The target is a DNA-binding protein, with this sequence: MAETPDVRPVGDLPNEIGKTAARELSVHGITSLEQVARHSRKELLAIHGVGPKAVTILGEALAAQGLDYTGP

The starting antibody Fv, its heavy chain (HC) and light chain (LC) each numbered sequentially: VH: QVQLQQPGAELVRPGASVKLSCKASGYDFEGYIMNWFKQRPDQGLEWIGRINPENGDTHYNQKFKDKAILTVDRSSSTAYMQLSSLTSEDSAVYYCTRSEEYEGILSIIVYWGQGTSVTVSS VL: DVVMTQTPLSLPVSLGDQASISCRSSQTVEDDDGTNHLHWYLQKPGQSPKLLIYKVSKRASGVPDRFSGSGSGTDFTLKISRVEAEDLGVYFCSQTLHDPVTFGGGTKLEIK

Backbone model:
Amino acid sequence: MAETPDVRPVGDLPNEIGKTAARELSVHGITSLEQVARHSRKELLAIHGVGPKAVTILGEALAAQGLDYTGP
Amino acid sequence: QVQLQQPGAELVRPGASVKLSCKASGYDFEGYIMNWFKQRPDQGLEWIGRINPENGDTHYNQKFKDKAILTVDRSSSTAYMQLSSLTSEDSAVYYCTRSEEYEGILSIIVYWGQGTSVTVSS
Amino acid sequence: DVVMTQTPLSLPVSLGDQASISCRSSQTVEDDDGTNHLHWYLQKPGQSPKLLIYKVSKRASGVPDRFSGSGSGTDFTLKISRVEAEDLGVYFCSQTLHDPVTFGGGTKLEIK
């Protein structure tokens, strides 16, 4: 168990969000940009360990792929 | 779909002012930064400044602080840029763009308006 | 201001040629985490700029794999392995790490 703390398929999520944000997103079932796009910025910011820097980096990756957060 | 709608052209006289509009749709207007860029023929793009629609806070490129005033109307999801004391140097295409920001660092800019061509002529 | 210098200013090519565009910054565009905030745009006549490559080497959606970016710090390159007609236009590099955001002067890719 302890030797796989970095499991993850964080899918196509950018590495720049960091391991903590990636892990917390994975716990909430979010491992791909398509899954990120099913949520609003506010919903992701409410996840412990997912901060403004991570949400901005995800937003860049979404926009670059023609996706966006839900909103408003 | 994220859309930023700008009028196509404005014809203005030297010494006058013009107020350019950028109507946003398809996203949470107050959640993102609005930027403005100037592009003249044979010259690259110049960043004019940005405004946070949530609270109206602005940050200008020092070069443009006496030329441009950025405002928003949150009820209509519209950003404005007023250019004053127009000269031929102000003839350009002006773009509004959406970005995000983290502690002063702007995100990449993917969404651009179609641009407003401002012509300053006597 | 960080000055972004592109070369060449004009790049005439034949279809199918390889094209290479240089962008140099007057200061490093690498942040403390090792990310280089250097991006490439293509602007076709009458259109707004369109993102091609961001953070040096990441392609935006719909951008063909014949486009590639490389470099770090202050020296960056965009390559097009086999130029096609839809690639014609003006290419800009941009940095977004330093205030104000700045762009290169552009490289016009044109058929000769």

All the structures and binding effects we discuss are computed, not measured.

We begin with HC S107→Y/Y111→I, in CDR-H3, where the serine rests against target E60 and the tyrosine against target A63. The variant ranks worse than the start, which remains the current lead. HC Y107 spreads over target T56, I57 and E60, but HC I111 makes no lasting contact. Losing the ring may cost more than the added coverage returns.

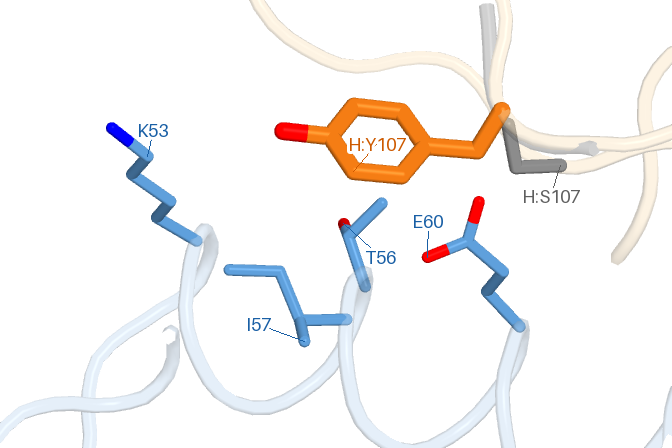
HC S107→Y near target K53, T56, I57 and E60, with the old side chain gray, the new one orange and target residues blue. In every panel, a dashed line is a polar contact in that particular model; the text follows the consensus of the predictions, so the two can differ.

Next comes HC Y32→F/Y102→I. The first tyrosine lies against target R41, the second across target P52, K53 and T56. Predicted binding is reduced. The phenylalanine still meets R41, while the isoleucine reaches only T56, suggesting that HC 102 benefits from a broad ring.

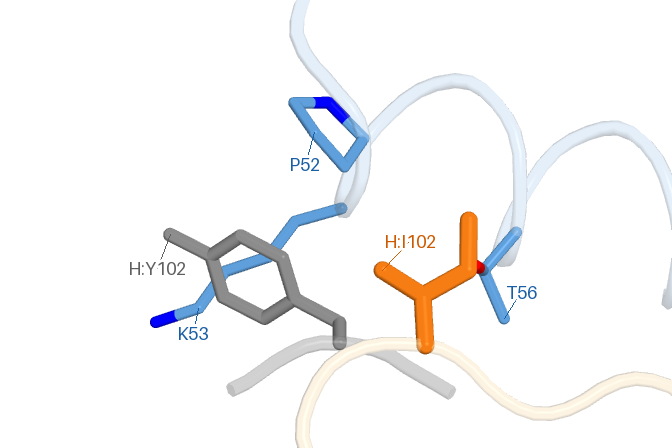
HC Y102→I with target P52, K53 and T56.

HC Y32→R/S107→V changes the neighbors of target R41 and E60. This is a poorer predicted binder. The arginine forms a salt bridge with target D68 and the valine stays on E60, but the antibody shifts, and HC E100 loses its salt bridge to R41. The new ion pair apparently cannot compensate.

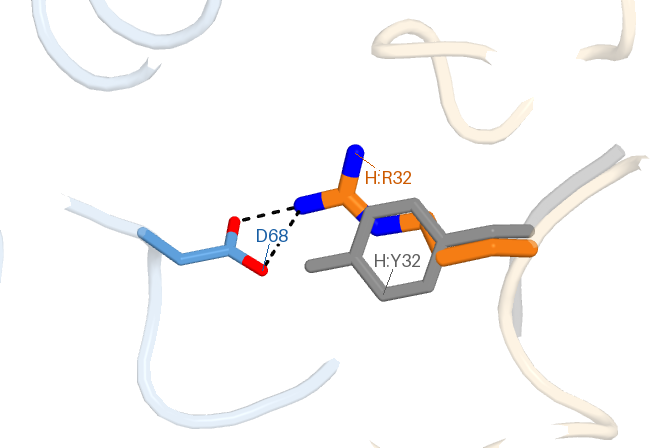
HC Y32→R with target D68.

Now take LC D33→Y/T35→G, in CDR-L1. The aspartate pairs with target K53, and the threonine grazes target E16. The predicted effect is strongly negative. The tyrosine only brushes K53, and the glycine has no stable contact. A lost salt bridge, added bulk or a looser loop could each contribute.

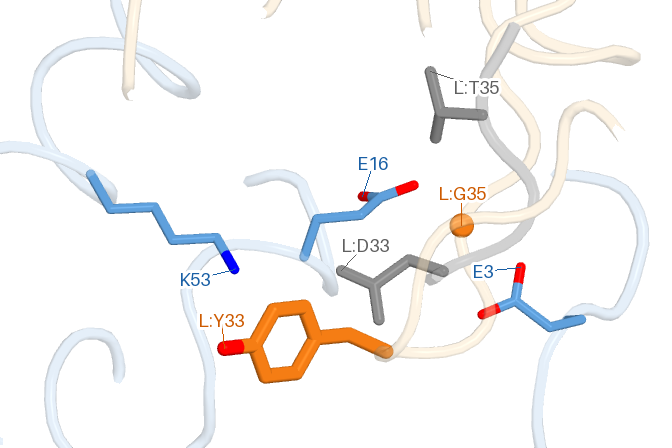
LC D33→Y/T35→G with target E3, E16 and K53.

In HC D28→N/I108→P, the aspartate sits against target P72, while the isoleucine touches target E60 and hydrogen-bonds to it through the backbone. The pair ranks better and becomes the current lead. Both residues keep their neighbors, but proline, lacking an amide hydrogen, gives up the bond. The contacts don't explain the gain.

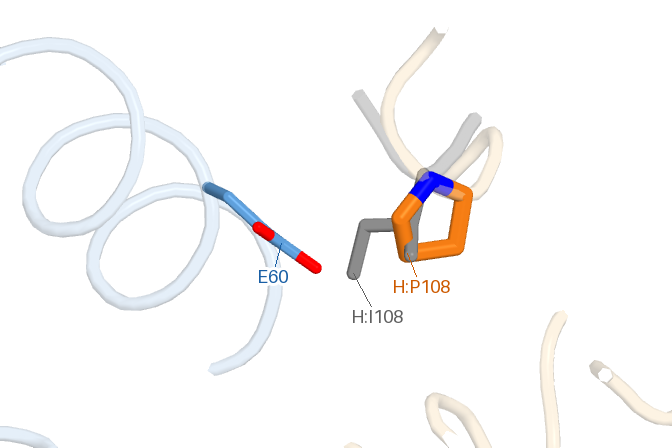
HC I108→P with target E60.

LC D33→N/Y54→E replaces the partner of target K53 and a framework tyrosine lying on target A64. Predicted binding is greatly reduced, and no reliable complex emerges. One plausible cause is putting a carboxylate against alanine and near the acidic target E60, though this step cannot separate the two substitutions.

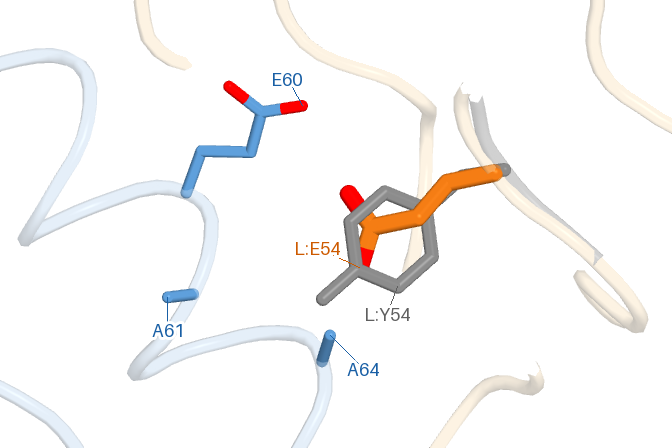
LC Y54→E, overlaid on the earlier pose, with target E60, A61 and A64.

LC A60→I changes a CDR-L2 residue that just skims target A64. Predicted binding is improved, and we carry this forward as the current lead. The isoleucine now sits snugly against A64. Probably the larger nonpolar side chain fills space beside this helical alanine that a methyl group leaves open.

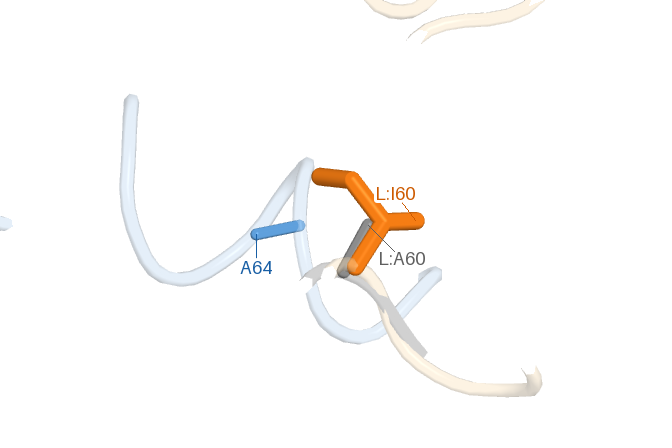
LC A60→I with target A64.

With HC N28→P/P108→H, we change the residue on target P72 and one that now hardly meets target E60. The result ranks worse. The new proline lies against target G71 instead, and the histidine leans on E60. Proline may constrain CDR-H1 awkwardly, but either substitution could be responsible.

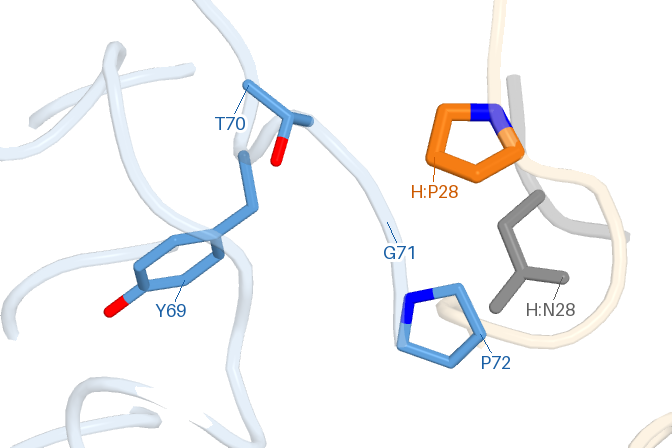
HC N28→P with target Y69, T70, G71 and P72.

The next step is HC E101→D/P108→V, whose old residues lightly touch target T56 and E60, respectively. We get a better predicted binder and a new current lead. The aspartate has no persistent contact, while the valine nestles against E60 and restores the backbone hydrogen bond. HC Y102 also gains target R41 and L45. These gains may outweigh the costs: HC Y32 loses contacts, and HC E100 trades its R41 salt bridge for a place near the like-charged target D68.

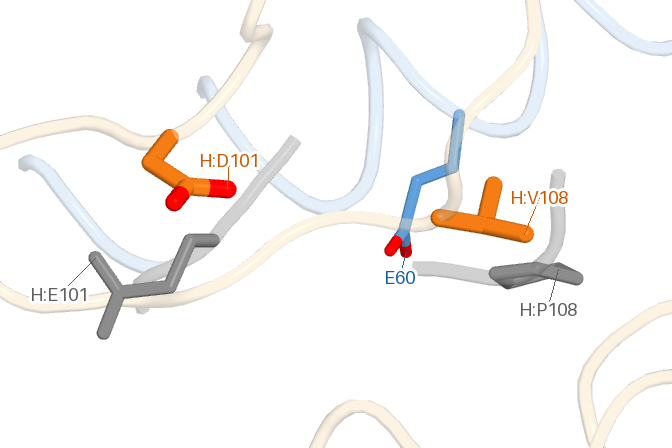
HC E101→D/P108→V with target E60.

Consider HC Y102→N/I105→V. The tyrosine now covers target R41, L45, P52 and V55, and the isoleucine covers target P52, K53 and T56. This variant ranks far worse. The asparagine scarcely reaches R41, and the valine scarcely reaches T56. Shrinking both side chains likely uncovers a largely nonpolar patch.

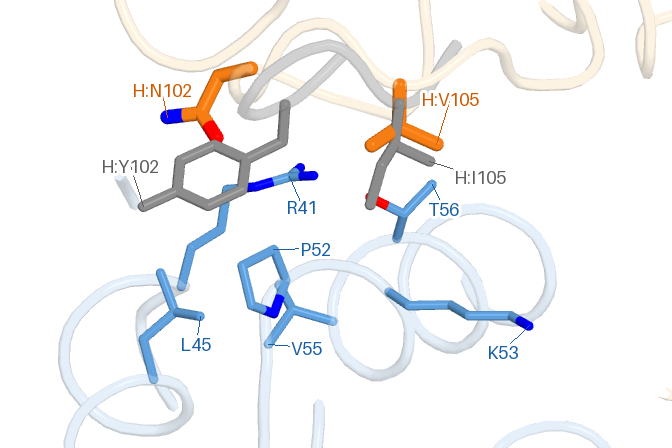
HC Y102→N/I105→V with target R41, L45, P52, K53, V55 and T56.

HC I33→Y/V108→P alters a residue with no regular target contact and the valine bonded to target E60. Predicted binding is sharply reduced. The tyrosine finds no partner, the backbone bond disappears, and the antibody moves, taking HC Y102 off target R41 and L45. Since earlier leads tolerated this proline, the bulky tyrosine may share the blame.

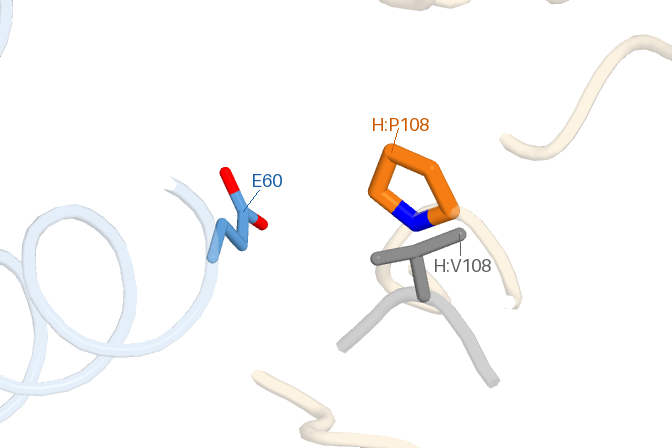
HC V108→P with target E60.

Then we have HC N52→D/LC I60→A. The CDR-H2 asparagine has no sustained target contact, and the isoleucine rests on target A64. The predicted effect is large and negative, with no dependable binding arrangement. Undoing the isoleucine probably hurts, but earlier designs docked with alanine there, so the added charge may matter too.

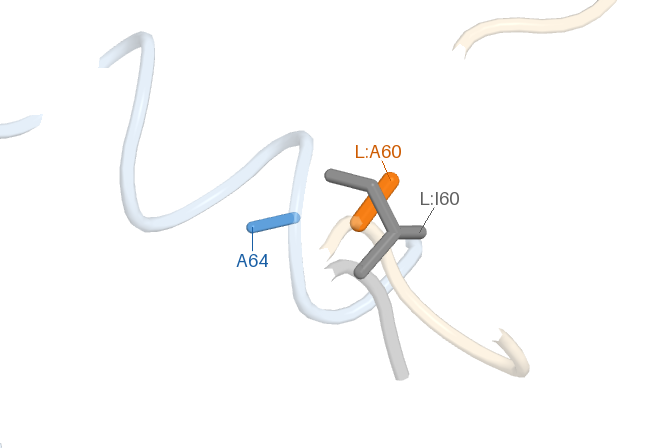
LC I60→A, overlaid on the earlier pose, with target A64.

HC N28→S/E103→D shortens the side chains touching target P72 and P52, respectively. This is a much poorer predicted binder, and its placement is uncertain. Both residues may need their length to reach those prolines, although we have no trustworthy contacts to confirm it.

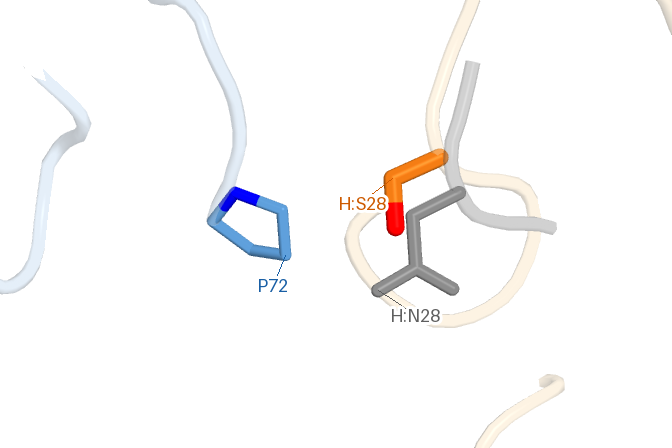
HC N28→S, overlaid on the earlier pose, with target P72.

HC M34→I changes a CDR-H1 residue that does not steadily engage the target. It ranks worse. The isoleucine makes no stable contact either, so the interface offers no explanation. A branched side chain might disturb the packing beneath the loop.

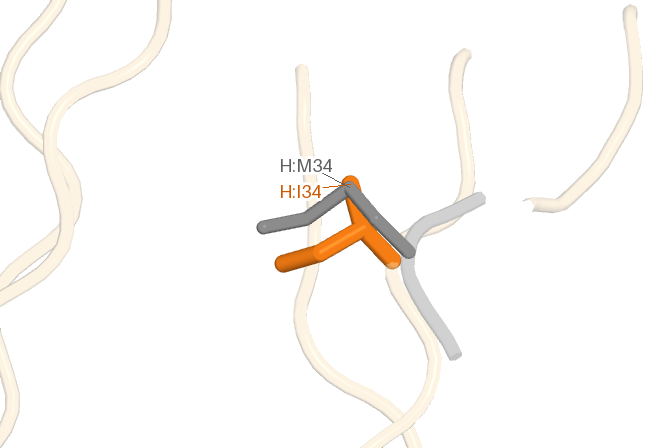
Close-up of HC M34→I, with no target residue near enough to draw.

HC Y32→E/LC Y54→H replaces one tyrosine now lying on target P72 and another spanning target E60 and A64. Predicted binding is heavily reduced, and the complex cannot be modelled with confidence. Smaller, more polar residues presumably cover these surfaces less well.

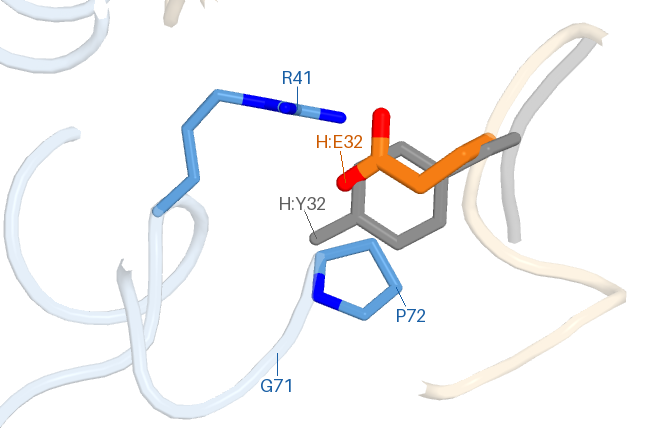
HC Y32→E, overlaid on the earlier pose, with target R41, G71 and P72.

LC D33→K reverses the charge of the residue salt-bridged to target K53. Predicted binding is essentially unchanged, and the current lead stays. The lysine makes only glancing contact with K53. The salt bridge therefore seems dispensable here, which hints that the earlier losses involving LC 33 arose from the replacement residue or the accompanying substitution.

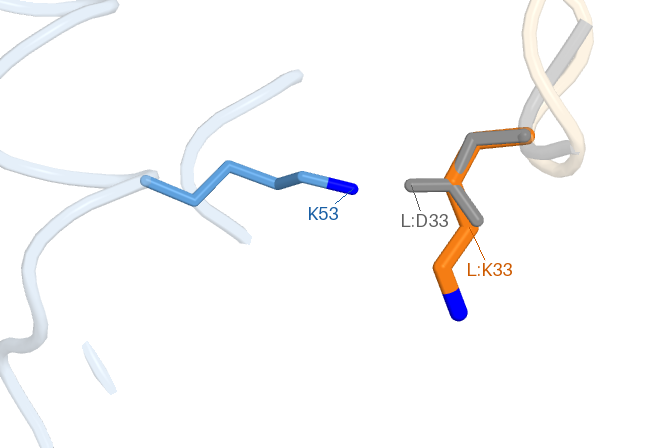
LC D33→K with target K53.

LC I60→R exchanges the isoleucine on target A64. The variant ranks much worse, with no credible docking. Alanine offers a charged group nothing to pair with, so arginine is probably a poor match for this spot.

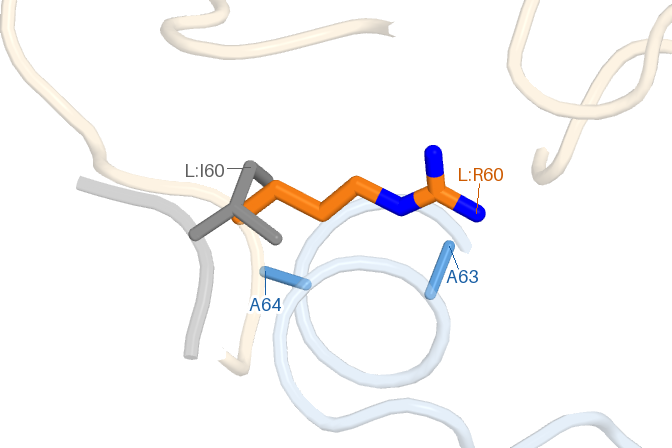
LC I60→R, overlaid on the earlier pose, with target A63 and A64.

The best design overall carries HC D28→N/E101→D/I108→V and LC A60→I. It ranks far better than the start, and its interface is modelled confidently.

Its sequence is: VH: QVQLQQPGAELVRPGASVKLSCKASGYNFEGYIMNWFKQRPDQGLEWIGRINPENGDTHYNQKFKDKAILTVDRSSSTAYMQLSSLTSEDSAVYYCTRSEDYEGILSVIVYWGQGTSVTVSS VL: DVVMTQTPLSLPVSLGDQASISCRSSQTVEDDDGTNHLHWYLQKPGQSPKLLIYKVSKRISGVPDRFSGSGSGTDFTLKISRVEAEDLGVYFCSQTLHDPVTFGGGTKLEIK

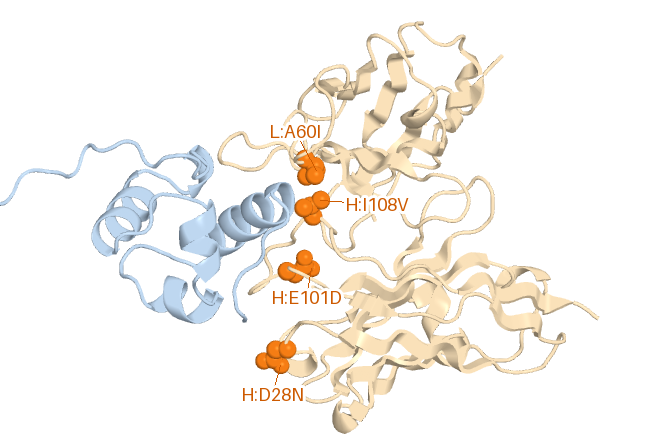
The final complex, with the target pale blue, the binder pale orange and side chains that differ from the start as orange spheres.

So what does this target want? The predictions favor nonpolar cover for its helices. The clearest evidence is at target A64, where isoleucine at LC 60 outranks both alanine and arginine. Paired substitutions also support large side chains at HC Y102 and I105, over the patch around target L45 and P52, and tyrosines at LC 54 and HC 32. At HC 108, the best design uses valine, whose backbone can hydrogen-bond to target E60.

Around these contacts, it keeps salt bridges from HC R98 to target D68, LC K55 to target E60 and LC K58 to target E16, though none was tested by substitution. The one from LC D33 to target K53 appears optional.

The predictions argue against placing charge beside target A64, shrinking the CDR-H3 side chains that cover the target, or shortening HC N28 and E103 together. They also caution against treating residues without target contacts, such as HC M34, as free to change.